# A nanobody against a Dependentiae putative addiction module antidote protein

The nanobody covered a mostly helical face of the putative addiction module antidote protein from a Dependentiae bacterium, together with a loop near its N-terminus. This surface mixed hydrophobic side chains with polar and charged ones.

Target sequence: MTRKKRAYRNLQELIADNVQDPQEAAAYLKAALEDEDERVFLLALRDVLEARGGGISDLAQSTGLNKQNLYRMLSKKGNPRLTSLKMVLHSIGFEMDIKPLKK

Starting nanobody (VHH): QVQLQESGGGLVQAGGSLRLSCAASGYPISKMIMGWYRQAPGKEREFVAAILAGGYTNYADSVKGRFTISRDNAKNTVYLQMNSLKPEDTAVYYCAAGSLLDFSEQYWGQGTQVTVSS

Here is the predicted structure of the unmutated complex.
């Protein structure tokens, strides 16, 4: 039996295409980080990771972090250590930047 | 369970404008990827526009500059403002949603018809 694929892409697949551009990926992550629910950022980070490389497996290899711990860290129950978060961001080509609050 | 209900479709002359609405229930749109798709008779469904939870927007090339996706999180509603409409924009327009917090399949509304006459 031959499986047929949809001619249109799901919304998540469109994110994958958009975040190939580093500037688009940064904008996506920044927007997600500004949400009051920090879990939005963790899942957005997972989306970028899955789209731009070999996913969790490649991340585990490049950061030295355990694969199951990475899944847990990038889940809705995740609470990453700052060092782990920095390692994940660096592995996909990003760094943290601190800005003063504006009103 | 996310439920989506589109409205605002209708008949309009070429060059005219319409605004589609999609009221969502069951989950906050602020935590979802929201989008619009369309399907003309005898054609495959195609992507039109999306707005991510953080507000980033994306458009199909054929509608860029003419269509604007927006949202009102307080009303849990997403909009598609369609300007400079062409007969080629005639289709059933579907609202779609995907959750960033849950890897579930994409949700769909029932669709609203847009017809653009010459």
């Amino acid at each position: 039996m031959t499986r047929k694929k949809r001619a249109y892409r799901n919304l998540q697949e469109l994110i994958a295409d958009n975040v190939q551009d580093p500037q688009e990926a940064a904008a996506y992550l920044k927007a997600a980080l500004e949400d009051e629910d920090e879990r939005v950022f963790l899942l957005a980070l997972r989306d970028v990771l899955e789209a731009r490389g070999g996913g969790i497996s490649d991340l585990a290899q490049s950061t030295g972090l355990n694969k199951q711990n990475l899944y847990r860290m990038l889940s809705k129950k995740g609470n990453p250590r700052l060092t782990s978060l920095k390692m994940v961001l660096h592995s996909i080509g990003f760094e943290m930047d601190i800005k003063p609050l504006k009103k | 369970q996310v439920q989506l209900q589109e409205s605002g479709g209708g008949l309009v002359q070429a060059g005219g404008s319409l605004r589609l609405s999609c009221a969502a229930s069951g989950y906050p749109i602020s935590k979802m990827i929201m989008g619009w798709y369309r399907q003309a008779p005898g054609k495959e469904r195609e992507f039109v526009a999306a707005i991510l939870a953080g507000g980033y927007t994306n458009y199909a090339d054929s509608v860029k500059g003419r269509f604007t996706i927006s949202r009102d999180n307080a009303k849990n509603t997403v909009y598609l403002q369609m300007n400079s409409l062409k007969p080629e924009d005639t289709a059933v327009y579907y609202c779609a949603a995907g959750s960033l917090l849950d890897f579930s399949e994409q949700y769909w509304g029932q669709g609203t018809q847009v017809t653009v006459s010459s």

Every structure and effect on binding described here was computed, not measured. Numbering is sequential along each chain and follows no antibody scheme. Each candidate was made from, and compared with, the best design so far, called the parent.

At the start, binder I33, Y37 and Q106 gathered around target L11, the latter two hydrogen bonding to its backbone. Binder CDR2 lay against target I15, N18, E24 and Y28, while L101 in CDR3 reached target R39 and V40.

## The CDR3 and CDR2 contacts

F103K in CDR3 gave a better predicted binder and became the parent. The phenylalanine had only grazed target Q12 and D47, whereas lysine packed against Q12 and formed a salt bridge with D47. The backbone of binder S99 also gained a hydrogen bond to target Q12. A complementary charge probably suited this polar patch better than a loosely placed ring.

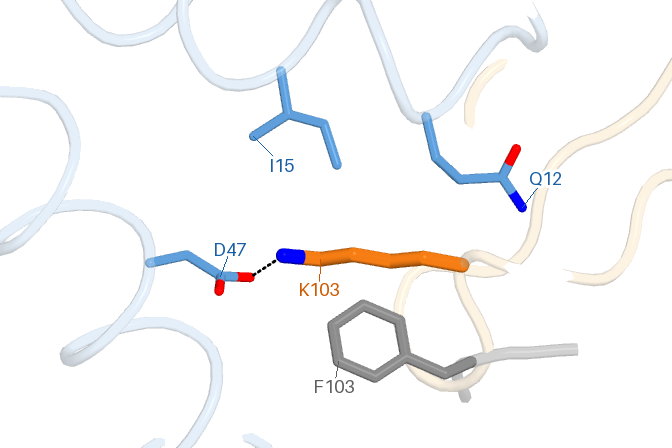
F103K beside target Q12, I15 and D47, with the old binder laid onto the new pose, the old side chain gray, the new one orange and target residues blue. These views use one predicted model apiece and draw its polar contacts as dashes; the text follows the consensus of the predictions, so the two can differ.

L100M, also in CDR3, ranked about level with the parent and was not kept. Leucine had brushed target Y28, while methionine lay against Y28, A32 and V40, and binder K31 gained a hydrogen bond to the backbone of target E34. The added contacts brought no clear advantage.

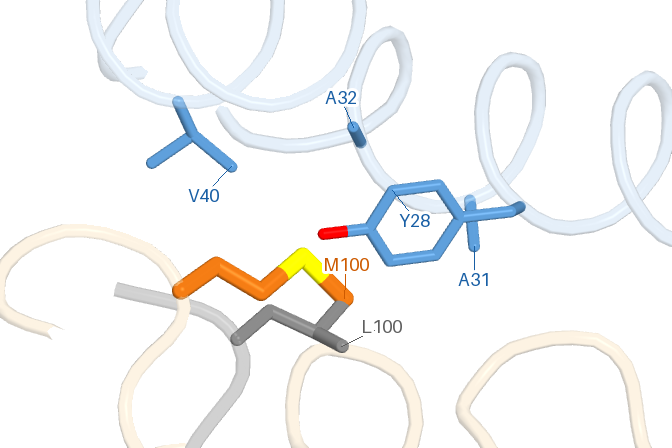
L100M with target Y28, A31, A32 and V40.

In CDR2, L52I left predicted binding essentially unchanged, so leucine stayed. In this parent it rested on target N18, whereas isoleucine rested on target Y28, apparently an even trade.

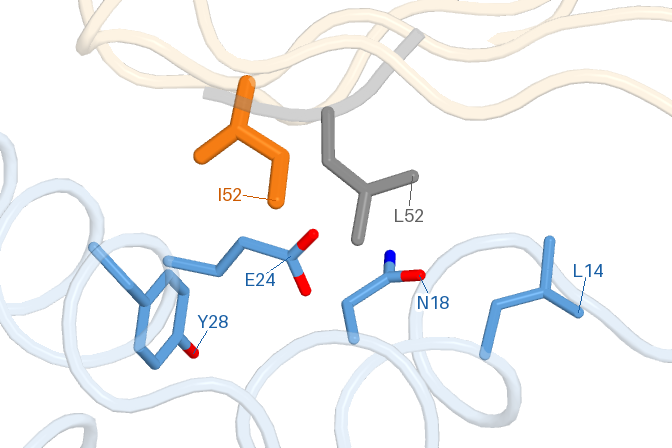
L52I with target L14, N18, E24 and Y28.

S99Y in CDR3 made no real difference to the ranking and was set aside. Both residues hydrogen bonded to target Q12 through their own backbone, which may explain why a much larger side chain mattered so little.

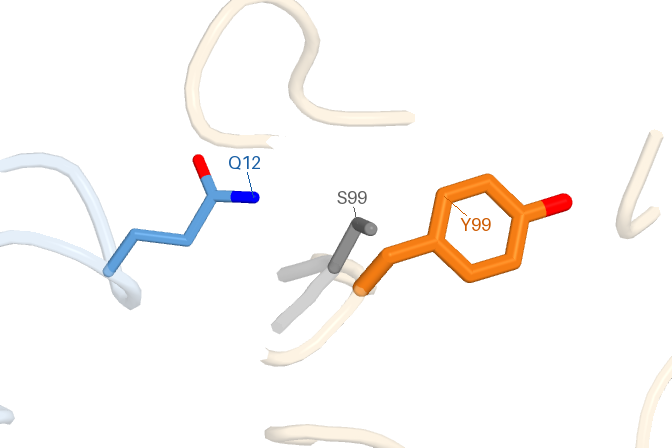
S99Y beside target Q12.

A53L in CDR2 brought a predicted gain and was carried forward. Alanine had scarcely reached target A31, but leucine packed against both A31 and Y28, plausibly covering hydrophobic surface that a methyl group could not. Binder K31 also gained a salt bridge with target D35.

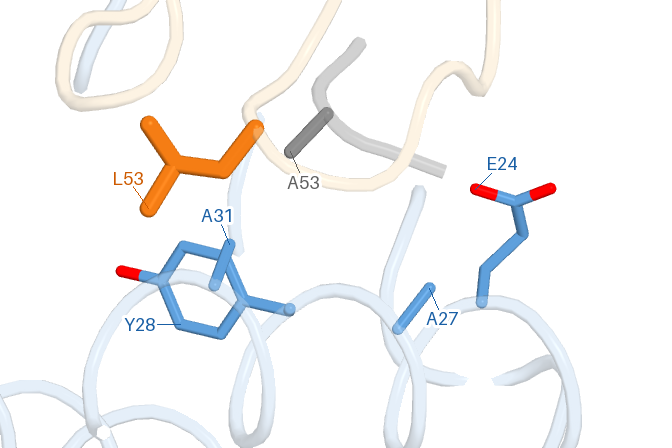
A53L with target E24, A27, Y28 and A31.

The Y56S candidate ranked higher and became the parent. Tyrosine at this CDR2 position had leaned on target E24, while serine hydrogen bonded to both N18 and E24. Elsewhere, binder N58 gained a hydrogen bond to target N18, and binder L53 and L101 picked up target A32 and R39, respectively. A small polar residue may have let the loop settle more closely.

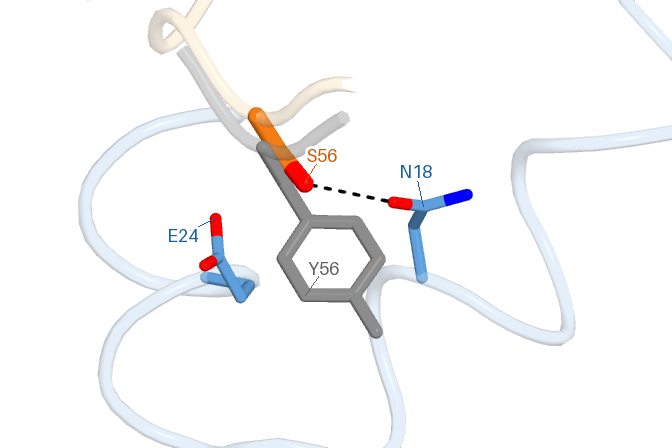
Y56S with target N18 and E24.

## Around target L11 and the flanking patches

G54A/Q106Y, in CDR2 and CDR3, caused a large predicted loss and was dropped. Alanine packed against target A27, which glycine had only skimmed. Tyrosine lay against target Y8 and L11 but lacked the glutamine's hydrogen bond to the L11 backbone. The nanobody shifted, and its Y37 lost hydrogen bonds to the backbone of target R9 and L11. Disruption of this network was a plausible cause, though neither replacement was tested alone.

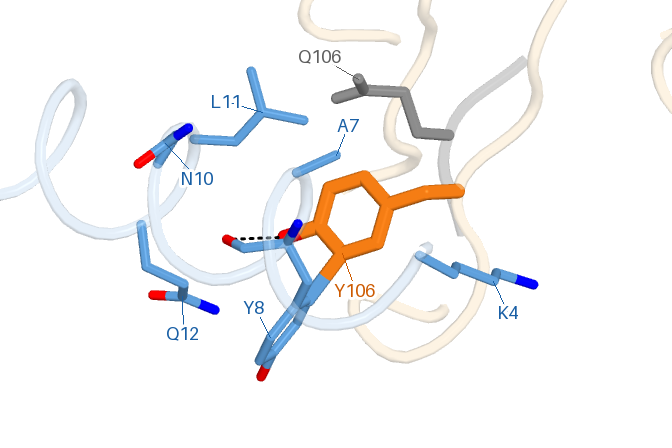
Q106Y with target K4, A7, Y8, N10, L11 and Q12.

With L52D/G98L, predicted binding was stronger, and both replacements were kept. In CDR2, aspartate hydrogen bonded to target N18, where leucine had merely packed, and also contacted target Y28. In CDR3, leucine settled against target L11 and Q12, which glycine had hardly reached.

Binder K31 gained contact with target V40, although the hydrogen bonds from binder S56 to target N18 and from binder S99 to target Q12 disappeared. The gain could have come from the new polar pairing, the fuller packing or both.

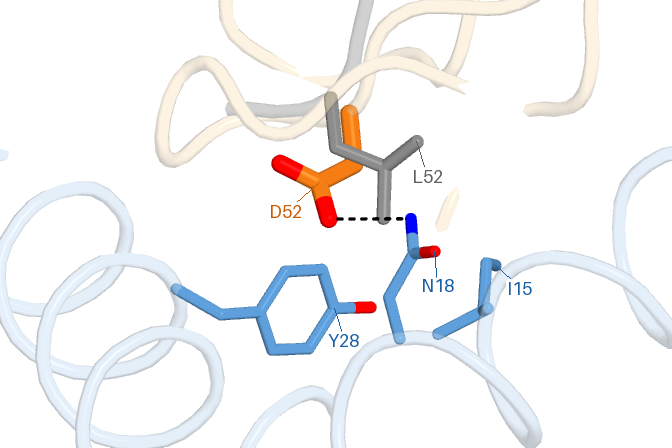
L52D with target I15, N18 and Y28.

K31N/L100F was a poorer predicted binder, so the parent stood. In CDR1, asparagine kept the lysine's contact with target V40 but gave up its salt bridge with D35. In CDR3, phenylalanine added target Y28 and V40 to the leucine's contact with A44. The lost charge pair may have outweighed the extra packing, but the two effects could not be separated.

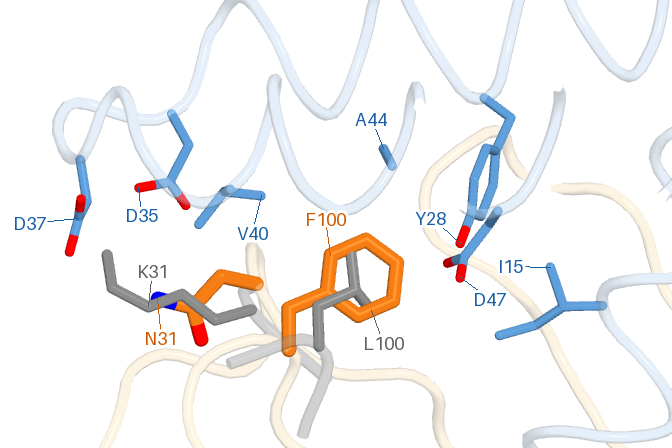
L100F and K31N with target residues including Y28, D35, V40 and A44.

G35D/Q106E ranked far lower and was discarded. Binder G35, at the end of CDR1, had lightly touched target L11, and binder Q106 had packed against L11 and bonded to its backbone. Neither new residue held a steady target contact. The binding pose moved, and binder Y37 lost its packing on target L11. Burying carboxylates beside a leucine is generally costly, so either replacement might have been responsible.

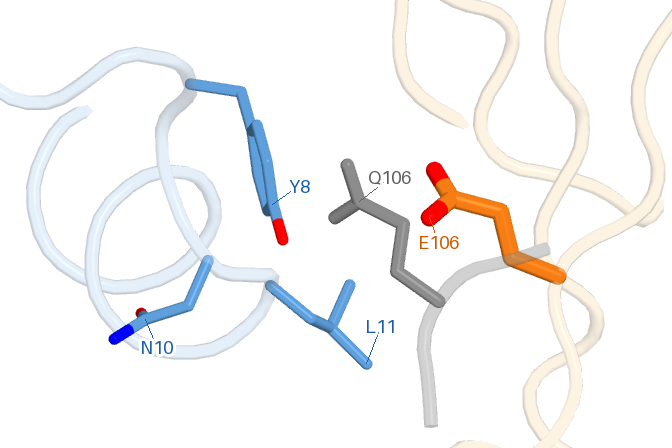
Q106E with target Y8, N10 and L11.

I33V/E105Y produced a predicted gain and became the parent. In CDR1, valine retained the isoleucine's contacts with target L11 and I15 and added L14. Position 105 in CDR3 had no steady target contact before or after.

The framework contacts rearranged as well. Binder F47 took over packing on target Y8 from binder Y37 and R45, while Y37 bonded to the Y8 backbone and rested on target R9. The smaller valine may have improved the fit, though an indirect effect of removing the charge at 105 was also possible.

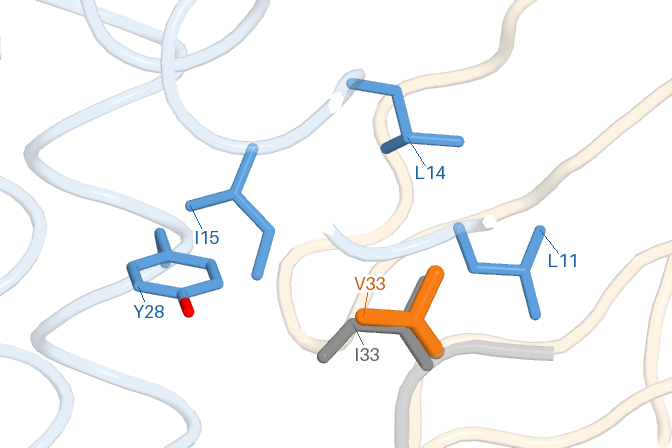
I33V with target L11, L14, I15 and Y28.

Predicted binding was weaker with K31H/L98E, which was not adopted. Histidine touched target V40 and hydrogen bonded to D35, but the salt bridge was gone. Glutamate kept the leucine's packing partners, added target N10 and bonded to the backbone of target L11 and Q12. Meanwhile, binder Y37 and Q106 lost their own bonds to the L11 backbone. The new hydrogen bonds thus seemed to come at the expense of existing interactions.

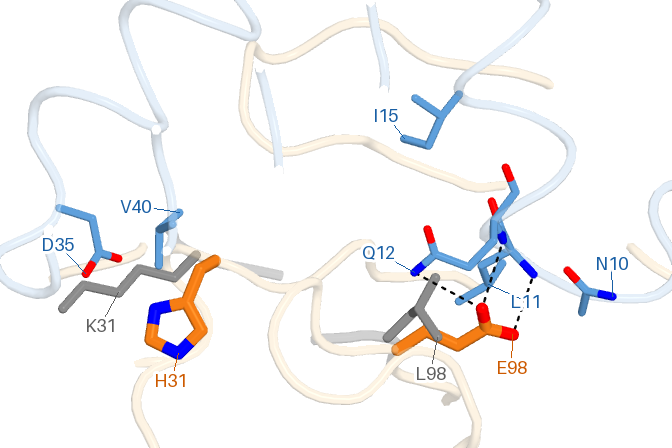
L98E and K31H with target N10, L11, Q12, I15, D35 and V40.

## Across the CDR loops

M32L in CDR1 ranked about the same, leaving the parent in place. Neither side chain made a lasting contact with the target, consistent with the neutral result.

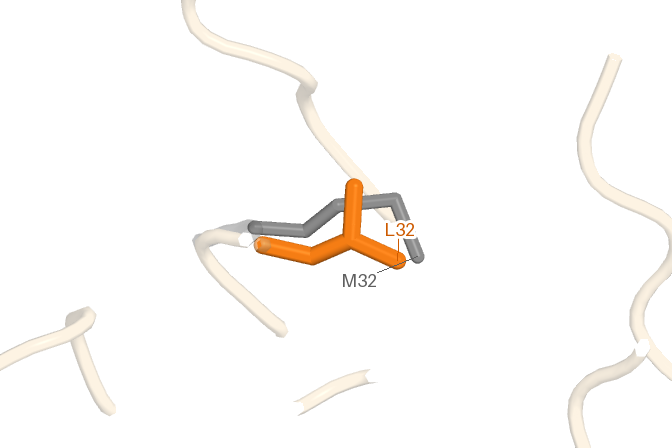
M32L, with no target residue close enough to be drawn.

The D52R/K103Y candidate was a far poorer predicted binder and went no further. Arginine reached target L14 and formed a salt bridge with E24, but lost the aspartate's hydrogen bond to N18 and contact with Y28. Tyrosine lay against target Q12, I15 and D47 and bonded to Q12 through its backbone, without the lysine's salt bridge to D47. Binder Y37 also lost its bond to the backbone of target L11. These bulkier residues may have disturbed better-matched polar contacts, though their separate shares were unknown.

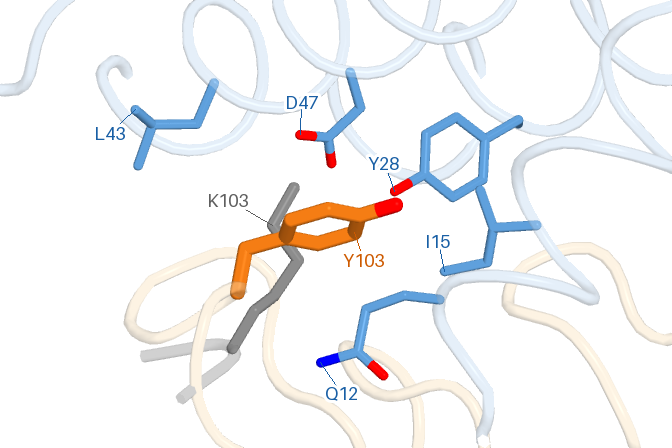
K103Y with target Q12, I15, Y28, L43 and D47.

G35M led to a large predicted loss, and glycine was retained. Glycine had sat just within reach of target L11, while methionine found no steady partner. The nanobody changed position, its V33 left target I15, and its Y37 lost the bond to the backbone of target Y8 and the packing on R9. Together with the earlier candidate containing G35D, this suggested little room for a side chain here.

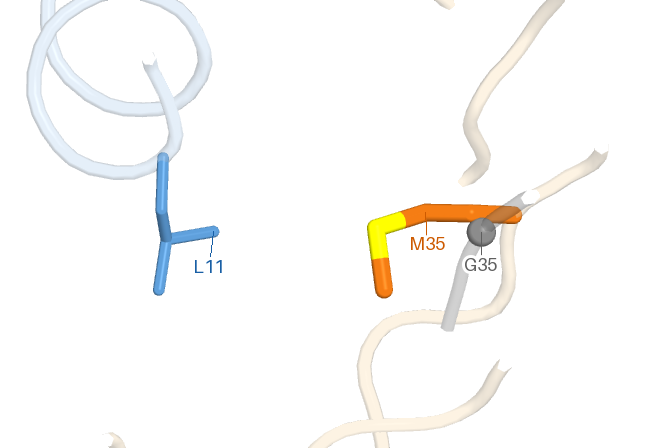
G35M beside target L11.

N58P/L100G ranked far below the parent and was rejected. In CDR2, proline touched target R6 and L14 but lost the asparagine's contact with Y8 and hydrogen bond to N18. In CDR3, glycine gave up the leucine's packing on target A44 and only grazed L43. New contacts from binder F47 and A50 to target L14 did not compensate. Proline restricts a backbone and glycine loosens it, so altered loop shape at either site may have contributed.

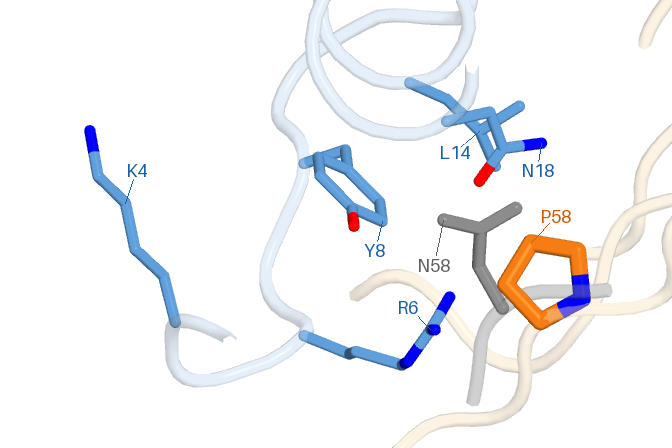
N58P with target K4, R6, Y8, L14 and N18.

## The interface as a whole

The best design carried I33V/L52D/A53L/Y56S/G98L/F103K/E105Y. It ranked far above the starting nanobody, and its interface was predicted with confidence.

Final sequence: QVQLQESGGGLVQAGGSLRLSCAASGYPISKMVMGWYRQAPGKEREFVAAIDLGGSTNYADSVKGRFTISRDNAKNTVYLQMNSLKPEDTAVYYCAALSLLDKSYQYWGQGTQVTVSS

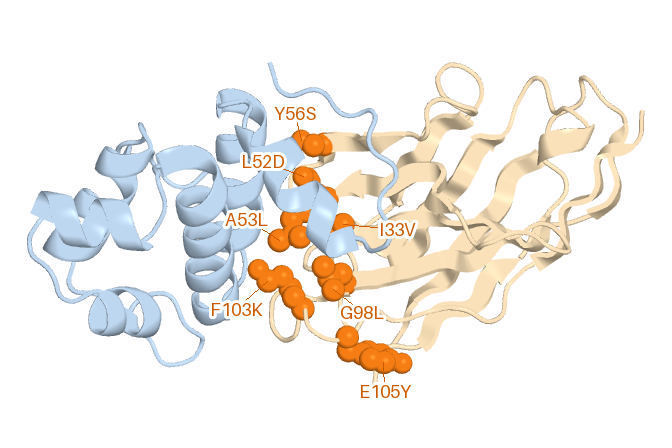
The final complex, with the target pale blue, the binder pale orange and side chains that differ from the start as orange spheres.

The predictions favored a close hydrophobic fit around target L11, supplied by binder V33 and L98, with binder Y37 and Q106 hydrogen bonding to the target backbone. Further packing came from binder L53 on target Y28 and A32, binder L100 on target A44, and binder L101 on target R39 and V40.

At the polar patches, they favored compact polar residues (binder D52, S56 and N58) around target N18, and lysines at binder 31 and 103 opposite target D35 and D47. Of these choices, K103, L53 and S56 had the most direct support, each having been introduced alone.

The clearest thing to avoid was bulk at binder position 35. Candidates that disturbed the bonds to the backbone of target L11, removed either salt-bridging lysine, or combined proline at binder 58 with glycine at 100 also ranked lower. Added contacts did not make up for those losses in the predictions.